Q: The target is a HigA family addiction module antidote protein from Cytophagales, or possibly one domain of it: MIRDNNGNEIFSGEPTHPGEMLSDELEARGMTQKELARAIEVSATFVSELVRGKKSVSLRIALKLETALAIDAEFWVNAQRNYNRGIAYLKAKNELKQLNLSPAKQKSLLQAVA

The starting binder is a nanobody: QVQLQESGGGLVQPGGSLRLSCAASGFTFSKYTMNWVRQAPEKGLEWVSTIMGISGTTFYKDSVKGRFTVSRDNAKNTLYLQMNSLKPEDAAQYYCATQETEDGKPKLYRGQGTQVTVSS

The predicted pose of the binder on its target:
């Protein structure tokens, strides 16, 4: 977590989609997207979209990933939730910036969204 | 050949701190995602925290976020869990774990665990 010059907490950069973590895991294991698609019984297109952050990890997909990769489903659910919260925070930050609010009011509203 | 050895557990009062360690050998530690999981008598095995091998990105179960910090020292092949503001519900046997895929099948490794007790 990065803080501004006044010590205020901000999110660090763009949030990481769980698909990026999945891509890293496949690389570390030398496992192809096609092999994963077969293991979790989805199309190769679905895995490609998941890796690129175009699809969300649902609970059902998280459970299949746990079986295929031995990485706890709660990890996948947590990662998706963190991504969704980060995206909502960035969207709120951009909208509030366009409203030209005081820094104190902007910080208060952003904390409510986080 | 993969070996994981947890240490650092013990008895603490509520609000106290402990630092768990996990010594790893028999594999290229820096490449692998590492996890902390825990088991209390009534709850079964519960995911606590993860640190990725390649990116170093960390993840936490919501109930420990802000209190626990996972880290790794790839030069020492060691995984850590700093546990602060401990609560009675954190009492459990803590395990470090890692995973790989061999011949298309996932393979899970974990150590024997270390006991964390939080006394009232």
């Amino acid at each position: 977590m990065i803080r501004d010059n006044n010590g205020n907490e901000i999110f660090s950069g763009e949030p990481t989609h769980p698909g990026e973590m999945l891509s890293d895991e496949l690389e570390a294991r030398g496992m192809t997207q096609k092999e994963l698609a077969r293991a979790i019984e989805v199309s190769a297109t679905f895995v490609s979209e998941l890796v690129r952050g175009k699809k969300s990890v649902s609970l059902r997909i998280a459970l299949k990933l746990e079986t295929a990769l031995a990485i706890d489903a709660e990890f996948w659910v947590n990662a998706q939730r963190n991504y969704n919260r980060g995206i909502a925070y960035l969207k709120a930050k951009n909208e509030l910036k366009q409203l030209n609010l005081s820094p104190a009011k902007q910080k208060s509203l952003l904390q409510a969204v986080a | 050949q993969v070996q994981l050895q947890e240490s650092g557990g013990g008895l603490v009062q509520p609000g106290g701190s402990l630092r768990l360690s996990c010594a790893a050998s028999g594999f290229t530690f820096s490449k692998y995602t590492m996890n902390w999981v825990r088991q209390a008598p009534e709850k079964g095995l519960e995911w606590v925290s993860t640190i990725m091998g390649i990116s170093g990105t960390t993840f936490y179960k919501d109930s420990v976020k802000g209190r626990f910090t996972v880290s790794r020292d790839n030069a020492k092949n060691t995984l850590y869990l700093q546990m602060n503001s401990l609560k009675p519900e954190d009492a459990a046997q803590y395990y470090c774990a890692t995973q790989e895929t061999e011949d298309g099948k996932p393979k899970l490794y974990r150590g024997q665990g270390t006991q964390v007790t939080v006394s009232s």

Where do they meet?

A: The site is mostly helical. The nanobody's CDR loops cover the target's hydrophobic Met21, Ala28, Leu69, Ile71 and Phe75 and hydrogen-bond to its Glu25 and Arg29, while the framework forms salt bridges with target Glu74 and Arg81. Numbering is sequential along each chain, not by an antibody scheme. Every structure and outcome here is computed, and none is measured.

Q: Taking the start as the incumbent, the design to beat, what do T33S in CDR1 and M52L in CDR2 do together?

A: The mutant ranks far worse. In the incumbent, Thr33 hydrogen-bonds to target Glu25 and Met52 rests on target Met21. The mutant has no reliable docking, and the pair alone cannot show which edit is responsible.

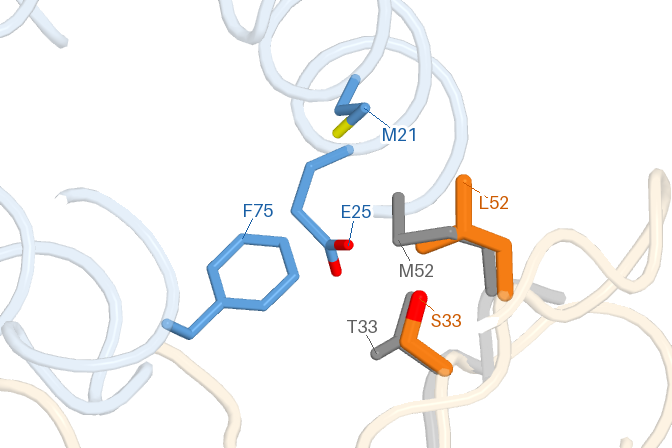
T33S and M52L are overlaid on the earlier pose, with old side chains gray, new ones orange, and target Met21, Glu25 and Phe75 blue. Each close-up shows one of several predicted models, with close polar atoms joined by dashes; some don't hold up in repeat predictions, and the text doesn't count them.

Q: And T33S alone?

A: It is predicted to be strongly deleterious, again without a dependable pose. Serine keeps a hydroxyl for target Glu25, so threonine's methyl may help position that group in this background.

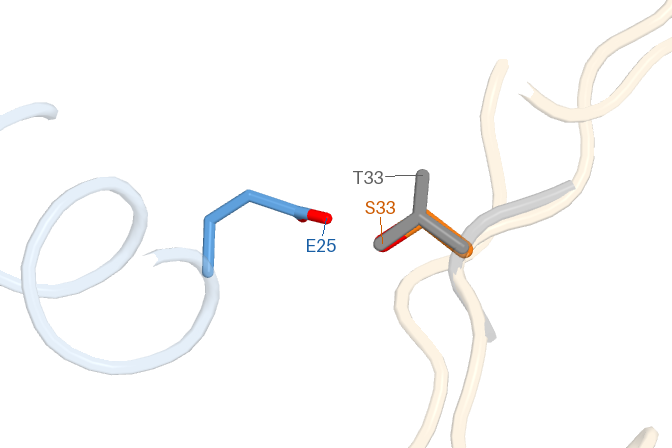
T33S is overlaid on the earlier pose beside target Glu25.

Q: What about E100M with L108H, in CDR3?

A: This mutant ranks better and becomes the incumbent. Before and after, position 100 only grazes target Arg29, and position 108 target Ala70. Elsewhere, target Met21 gains contact with binder Thr33 and loses it with binder Phe59. The interface may settle differently, but neither edit can take individual credit.

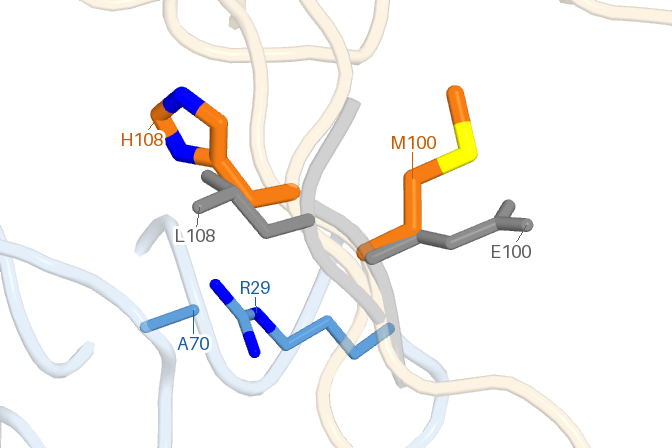
E100M and L108H appear with target Arg29 and Ala70.

Q: How does M52L fare on this background?

A: The modelled interaction gets stronger, and the edit is kept. Like methionine, Leu52 lies against target Glu20, Met21 and Asp24. Now, however, binder Thr50 reaches target Met21, and binder Ser55 and Thr57 gain hydrogen bonds to target Glu20. The shorter, branched side chain may let CDR2 sit closer.

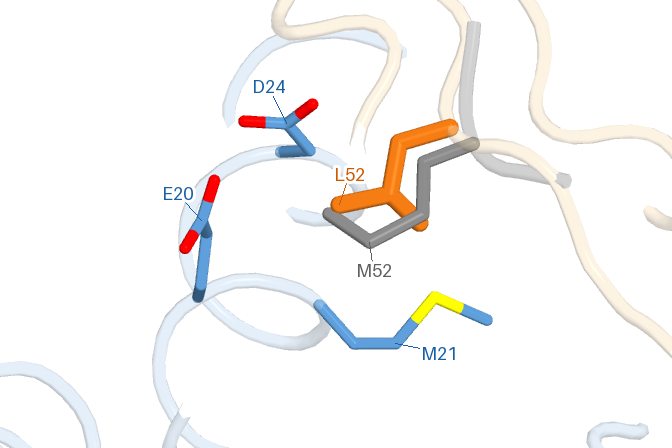
M52L is shown with target Glu20, Met21 and Asp24.

Q: What does the neighbouring G53A do?

A: It is predicted to diminish binding sharply. Gly53 scarcely meets target Asp24, yet alanine leaves no credible complex. The loop may need a backbone shape that glycine adopts more easily.

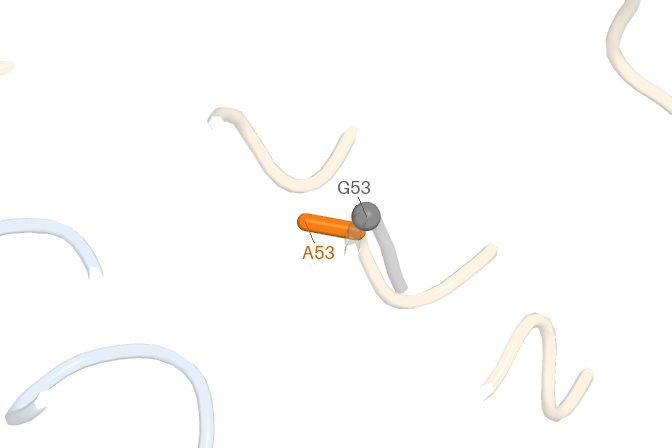
G53A is overlaid on the earlier pose, with no target residue near enough to draw.

Q: And S55N, also in CDR2?

A: It is far inferior by the score. Ser55 hydrogen-bonds to target Glu20 and Asp24, and its backbone also bonds to the latter. The mutant cannot be placed reliably, perhaps because the larger amide does not fit that network.

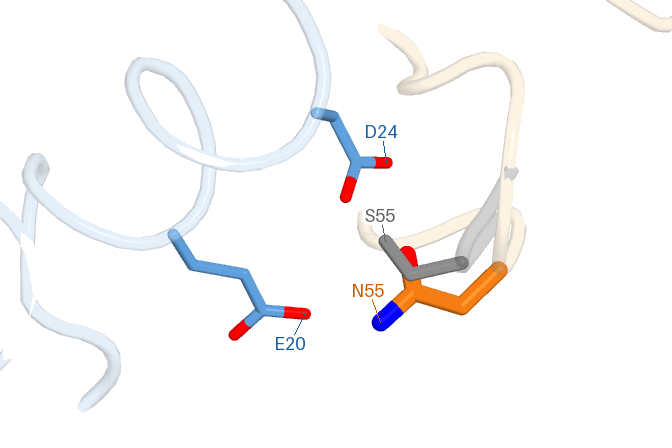
S55N is overlaid on the earlier pose near target Glu20 and Asp24.

Q: What happens with M100Q?

A: The mutant ranks worse. Either side chain only brushes target Arg29, so the contacts do not explain the difference.

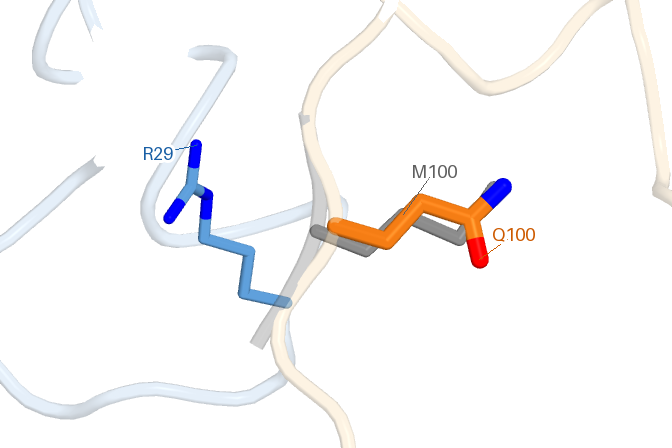
M100Q appears beside target Arg29.

Q: How about F59Y in CDR2?

A: The modelled interaction gets much weaker, and the pose becomes uncertain. Phe59 nestles against target Thr16, Phe75 and Ala79. Tyrosine adds a hydroxyl that this largely nonpolar patch may be unable to fit or satisfy.

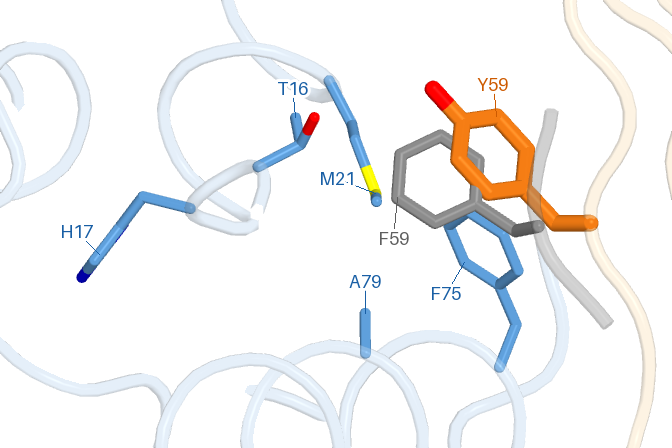
F59Y is shown among target Thr16, His17, Met21, Phe75 and Ala79.

Q: And K31M in CDR1?

A: This edit is predicted to be highly deleterious. Lys31 lies against target Ala28 and hydrogen-bonds to its backbone. Methionine's side chain cannot donate such a bond, which may be why no convincing pose emerges.

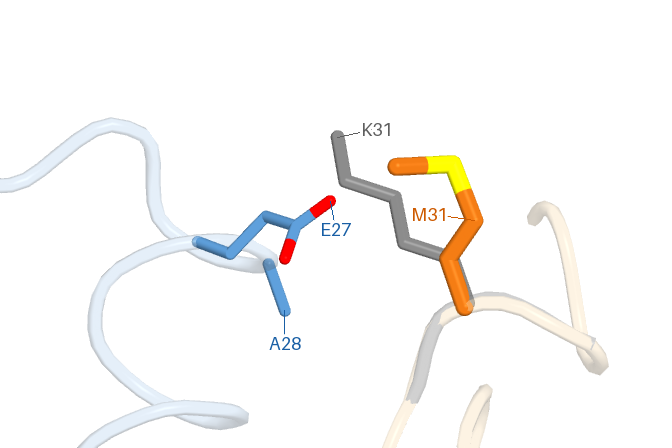
K31M is overlaid on the earlier pose by target Glu27 and Ala28.

Q: What comes of pairing T57S in CDR2 with Q99G in CDR3?

A: The pair is inferior by the score. Thr57 contacts target Thr16 and Glu20, hydrogen-bonding to the latter, whereas Ser57 here hardly reaches either. Gly99 trades glutamine's packing against target Ala70 and Ile71 for a backbone hydrogen bond to target Arg29. Binder Thr50 and Leu52 also lose contact with target Met21 and Asp24, respectively. Lost packing plausibly outweighs the new bond.

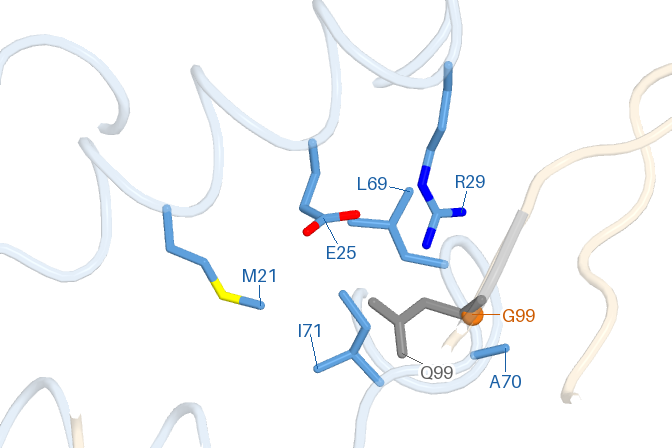
Q99G appears with target residues including Arg29, Ala70 and Ile71.

Q: What does T57E do?

A: It ranks far worse, with no trustworthy pose. A negative charge replaces the hydroxyl beside target Glu20, so repulsion is a likely cause.

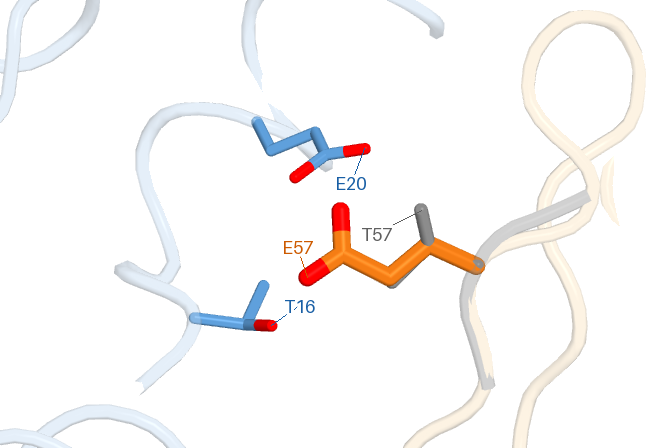
T57E is overlaid on the earlier pose near target Thr16 and Glu20.

Q: And T57R, together with K107L in CDR3?

A: Predicted binding diminishes greatly, and no dependable complex emerges. Arginine could complement target Glu20 but may be too long for threonine's place. Binder Lys107 only skims target Ala70, though its replacement could still contribute.

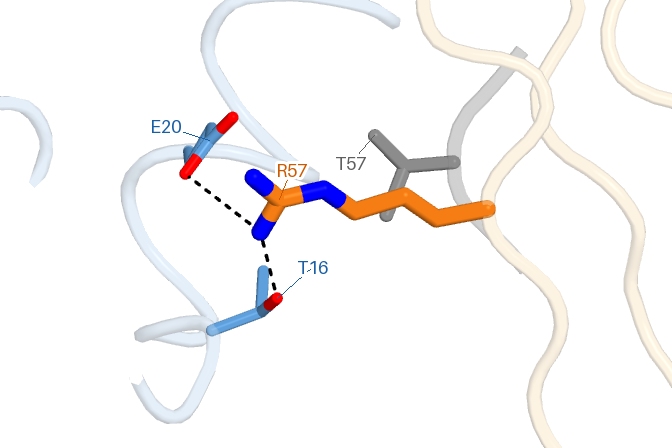
T57R is shown with target Thr16 and Glu20.

Q: What about T57S by itself?

A: It is predicted to be neutral, so the incumbent stays. Ser57 loses threonine's packing but keeps the hydrogen bond to target Glu20, against which binder Ser55 now also rests. The hydroxyl seems to matter more than the methyl. This also points to Q99G, alone or in combination, as the earlier pair's liability.

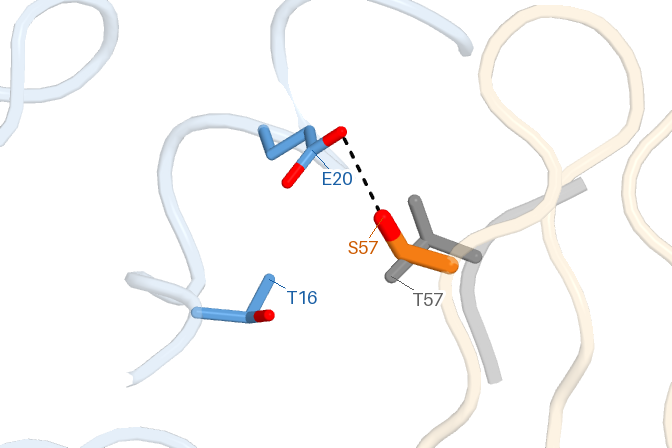
T57S appears beside target Thr16 and Glu20.

Q: How does T33S fare on the present incumbent?

A: Here it is predicted to be beneficial, and it is carried forward. Ser33, like threonine, touches target Met21 and hydrogen-bonds to target Glu25, so the contacts leave the gain unexplained. The same edit ranks far worse on the starting design, even with M52L. That double mutant differs from this one only by E100M and L108H, so the CDR3 pair appears to change what position 33 tolerates.

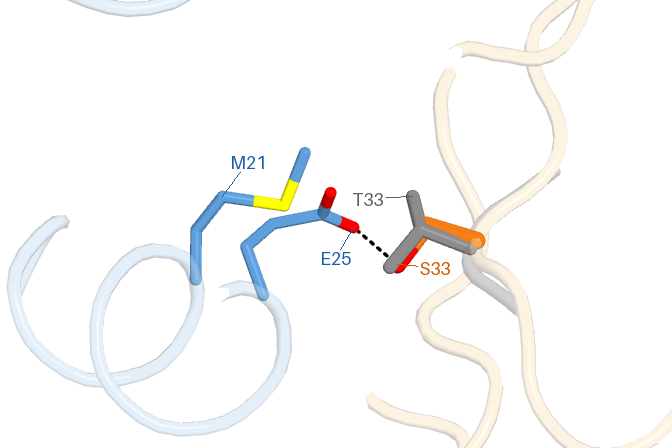
T33S is shown with target Met21 and Glu25.

Q: And K107R?

A: It ranks about the same and is not kept. Both side chains are positive, and both have only marginal contact with target Ala70.

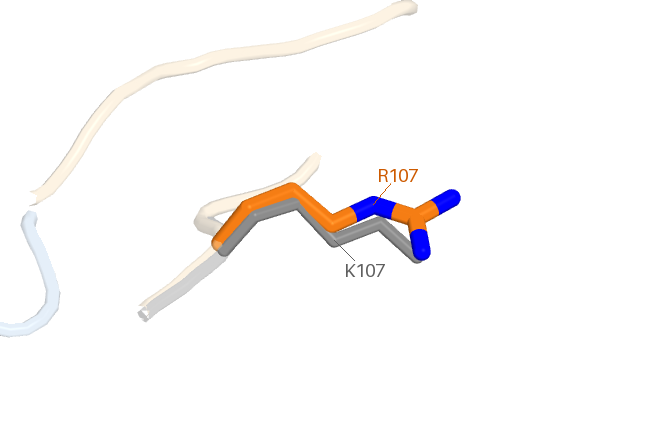
K107R appears with no target residue near enough to draw.

Q: What does F59Y do with Ser33 in place?

A: It remains far inferior by the score. Phenylalanine's fit against target Thr16, Phe75 and Ala79 again gives way to an uncertain pose, suggesting that the hydroxyl suits neither background.

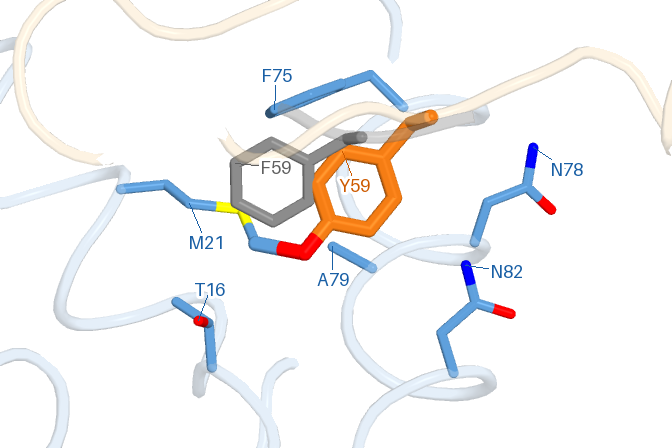
F59Y is shown among target residues including Thr16, Phe75 and Ala79.

Q: How about T57Y?

A: The modelled interaction gets much weaker. Tyr57 leaves target Thr16 and Glu20 for target Met21 and Asp24, hydrogen-bonding to the aspartate, and the nanobody shifts. Binder Leu52 gains target Ile71 and Phe75, and binder Asn35 bonds to target Asp72, but binder Lys31 and Tyr32 lose target Ala28. The bulky ring seems to find new partners at CDR1's expense.

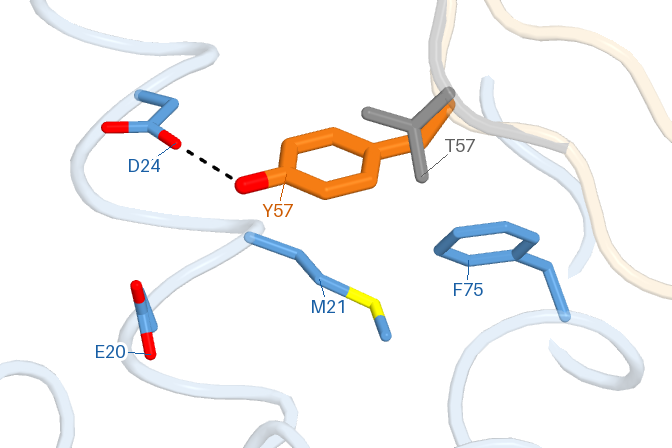
T57Y appears with target Glu20, Met21, Asp24 and Phe75, with the old binder overlaid on the new pose.

Q: What about S55Y with P106I in CDR3?

A: Together they are predicted to be strongly deleterious, leaving no reliable docking. Tyrosine may crowd target Glu20 and Asp24, which serine hydrogen-bonds. Replacing Pro106 may loosen the loop where it meets target Ala68 and Leu69. The two effects cannot be separated.

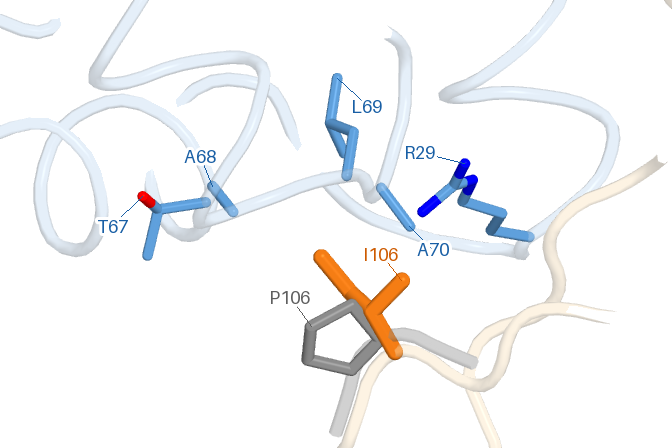
P106I is overlaid on the earlier pose near target Arg29, Thr67, Ala68, Leu69 and Ala70.

Q: And K31L with M100W?

A: The mutant ranks far worse and has no convincing pose. Leucine, like methionine, lacks lysine's donor for the backbone of target Ala28. Tryptophan also adds bulk where Met100 just grazes target Arg29, so either edit could contribute.

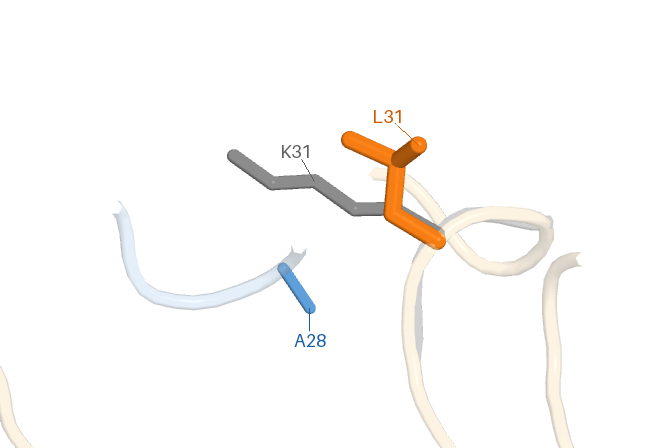
K31L is overlaid on the earlier pose beside target Ala28.

Q: Which design ranks best overall?

A: The incumbent carrying T33S, M52L, E100M and L108H, which ranks far better than the start and has a confidently predicted interface: QVQLQESGGGLVQPGGSLRLSCAASGFTFSKYSMNWVRQAPEKGLEWVSTILGISGTTFYKDSVKGRFTVSRDNAKNTLYLQMNSLKPEDAAQYYCATQMTEDGKPKHYRGQGTQVTVSS

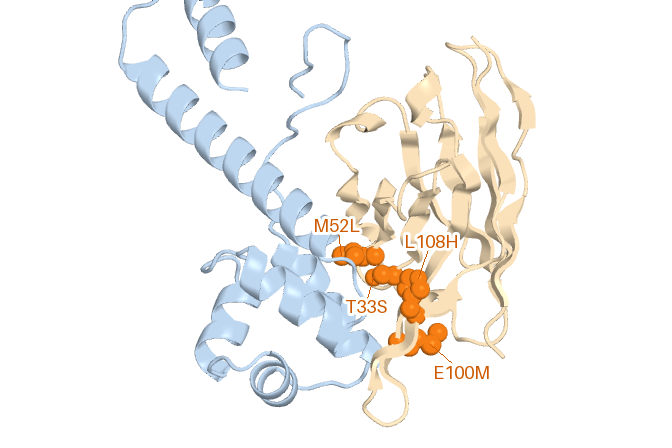
The whole final complex shows the target in pale blue and the binder in pale orange, with side chains that differ from the start as orange spheres.

Q: What does this target want from a binder?

A: The predictions favor small hydroxyl side chains facing its acidic helix: binder Ser55 at target Glu20 and Asp24, threonine or serine at 57 for target Glu20, and a hydroxyl at 33 for target Glu25. Serine is preferred at 33 only in the background with Leu52, Met100 and His108.

They also favor nonpolar packing, with binder Leu52 on target Met21 and binder Phe59 on target Phe75 and Ala79, alongside glycine at 53 and a lysine at 31 that bonds to target Ala28. Binder Gln99 and Pro106 appear worth keeping over target residues 68 to 71, though that evidence comes from paired edits. Binder Trp47, Lys61, Asp62 and Thr101 add modelled contacts that no mutant tests.

The predictions argue against enlarging 53 or 55, putting bulk or negative charge at 57, adding a hydroxyl at 59, or making 31 hydrophobic.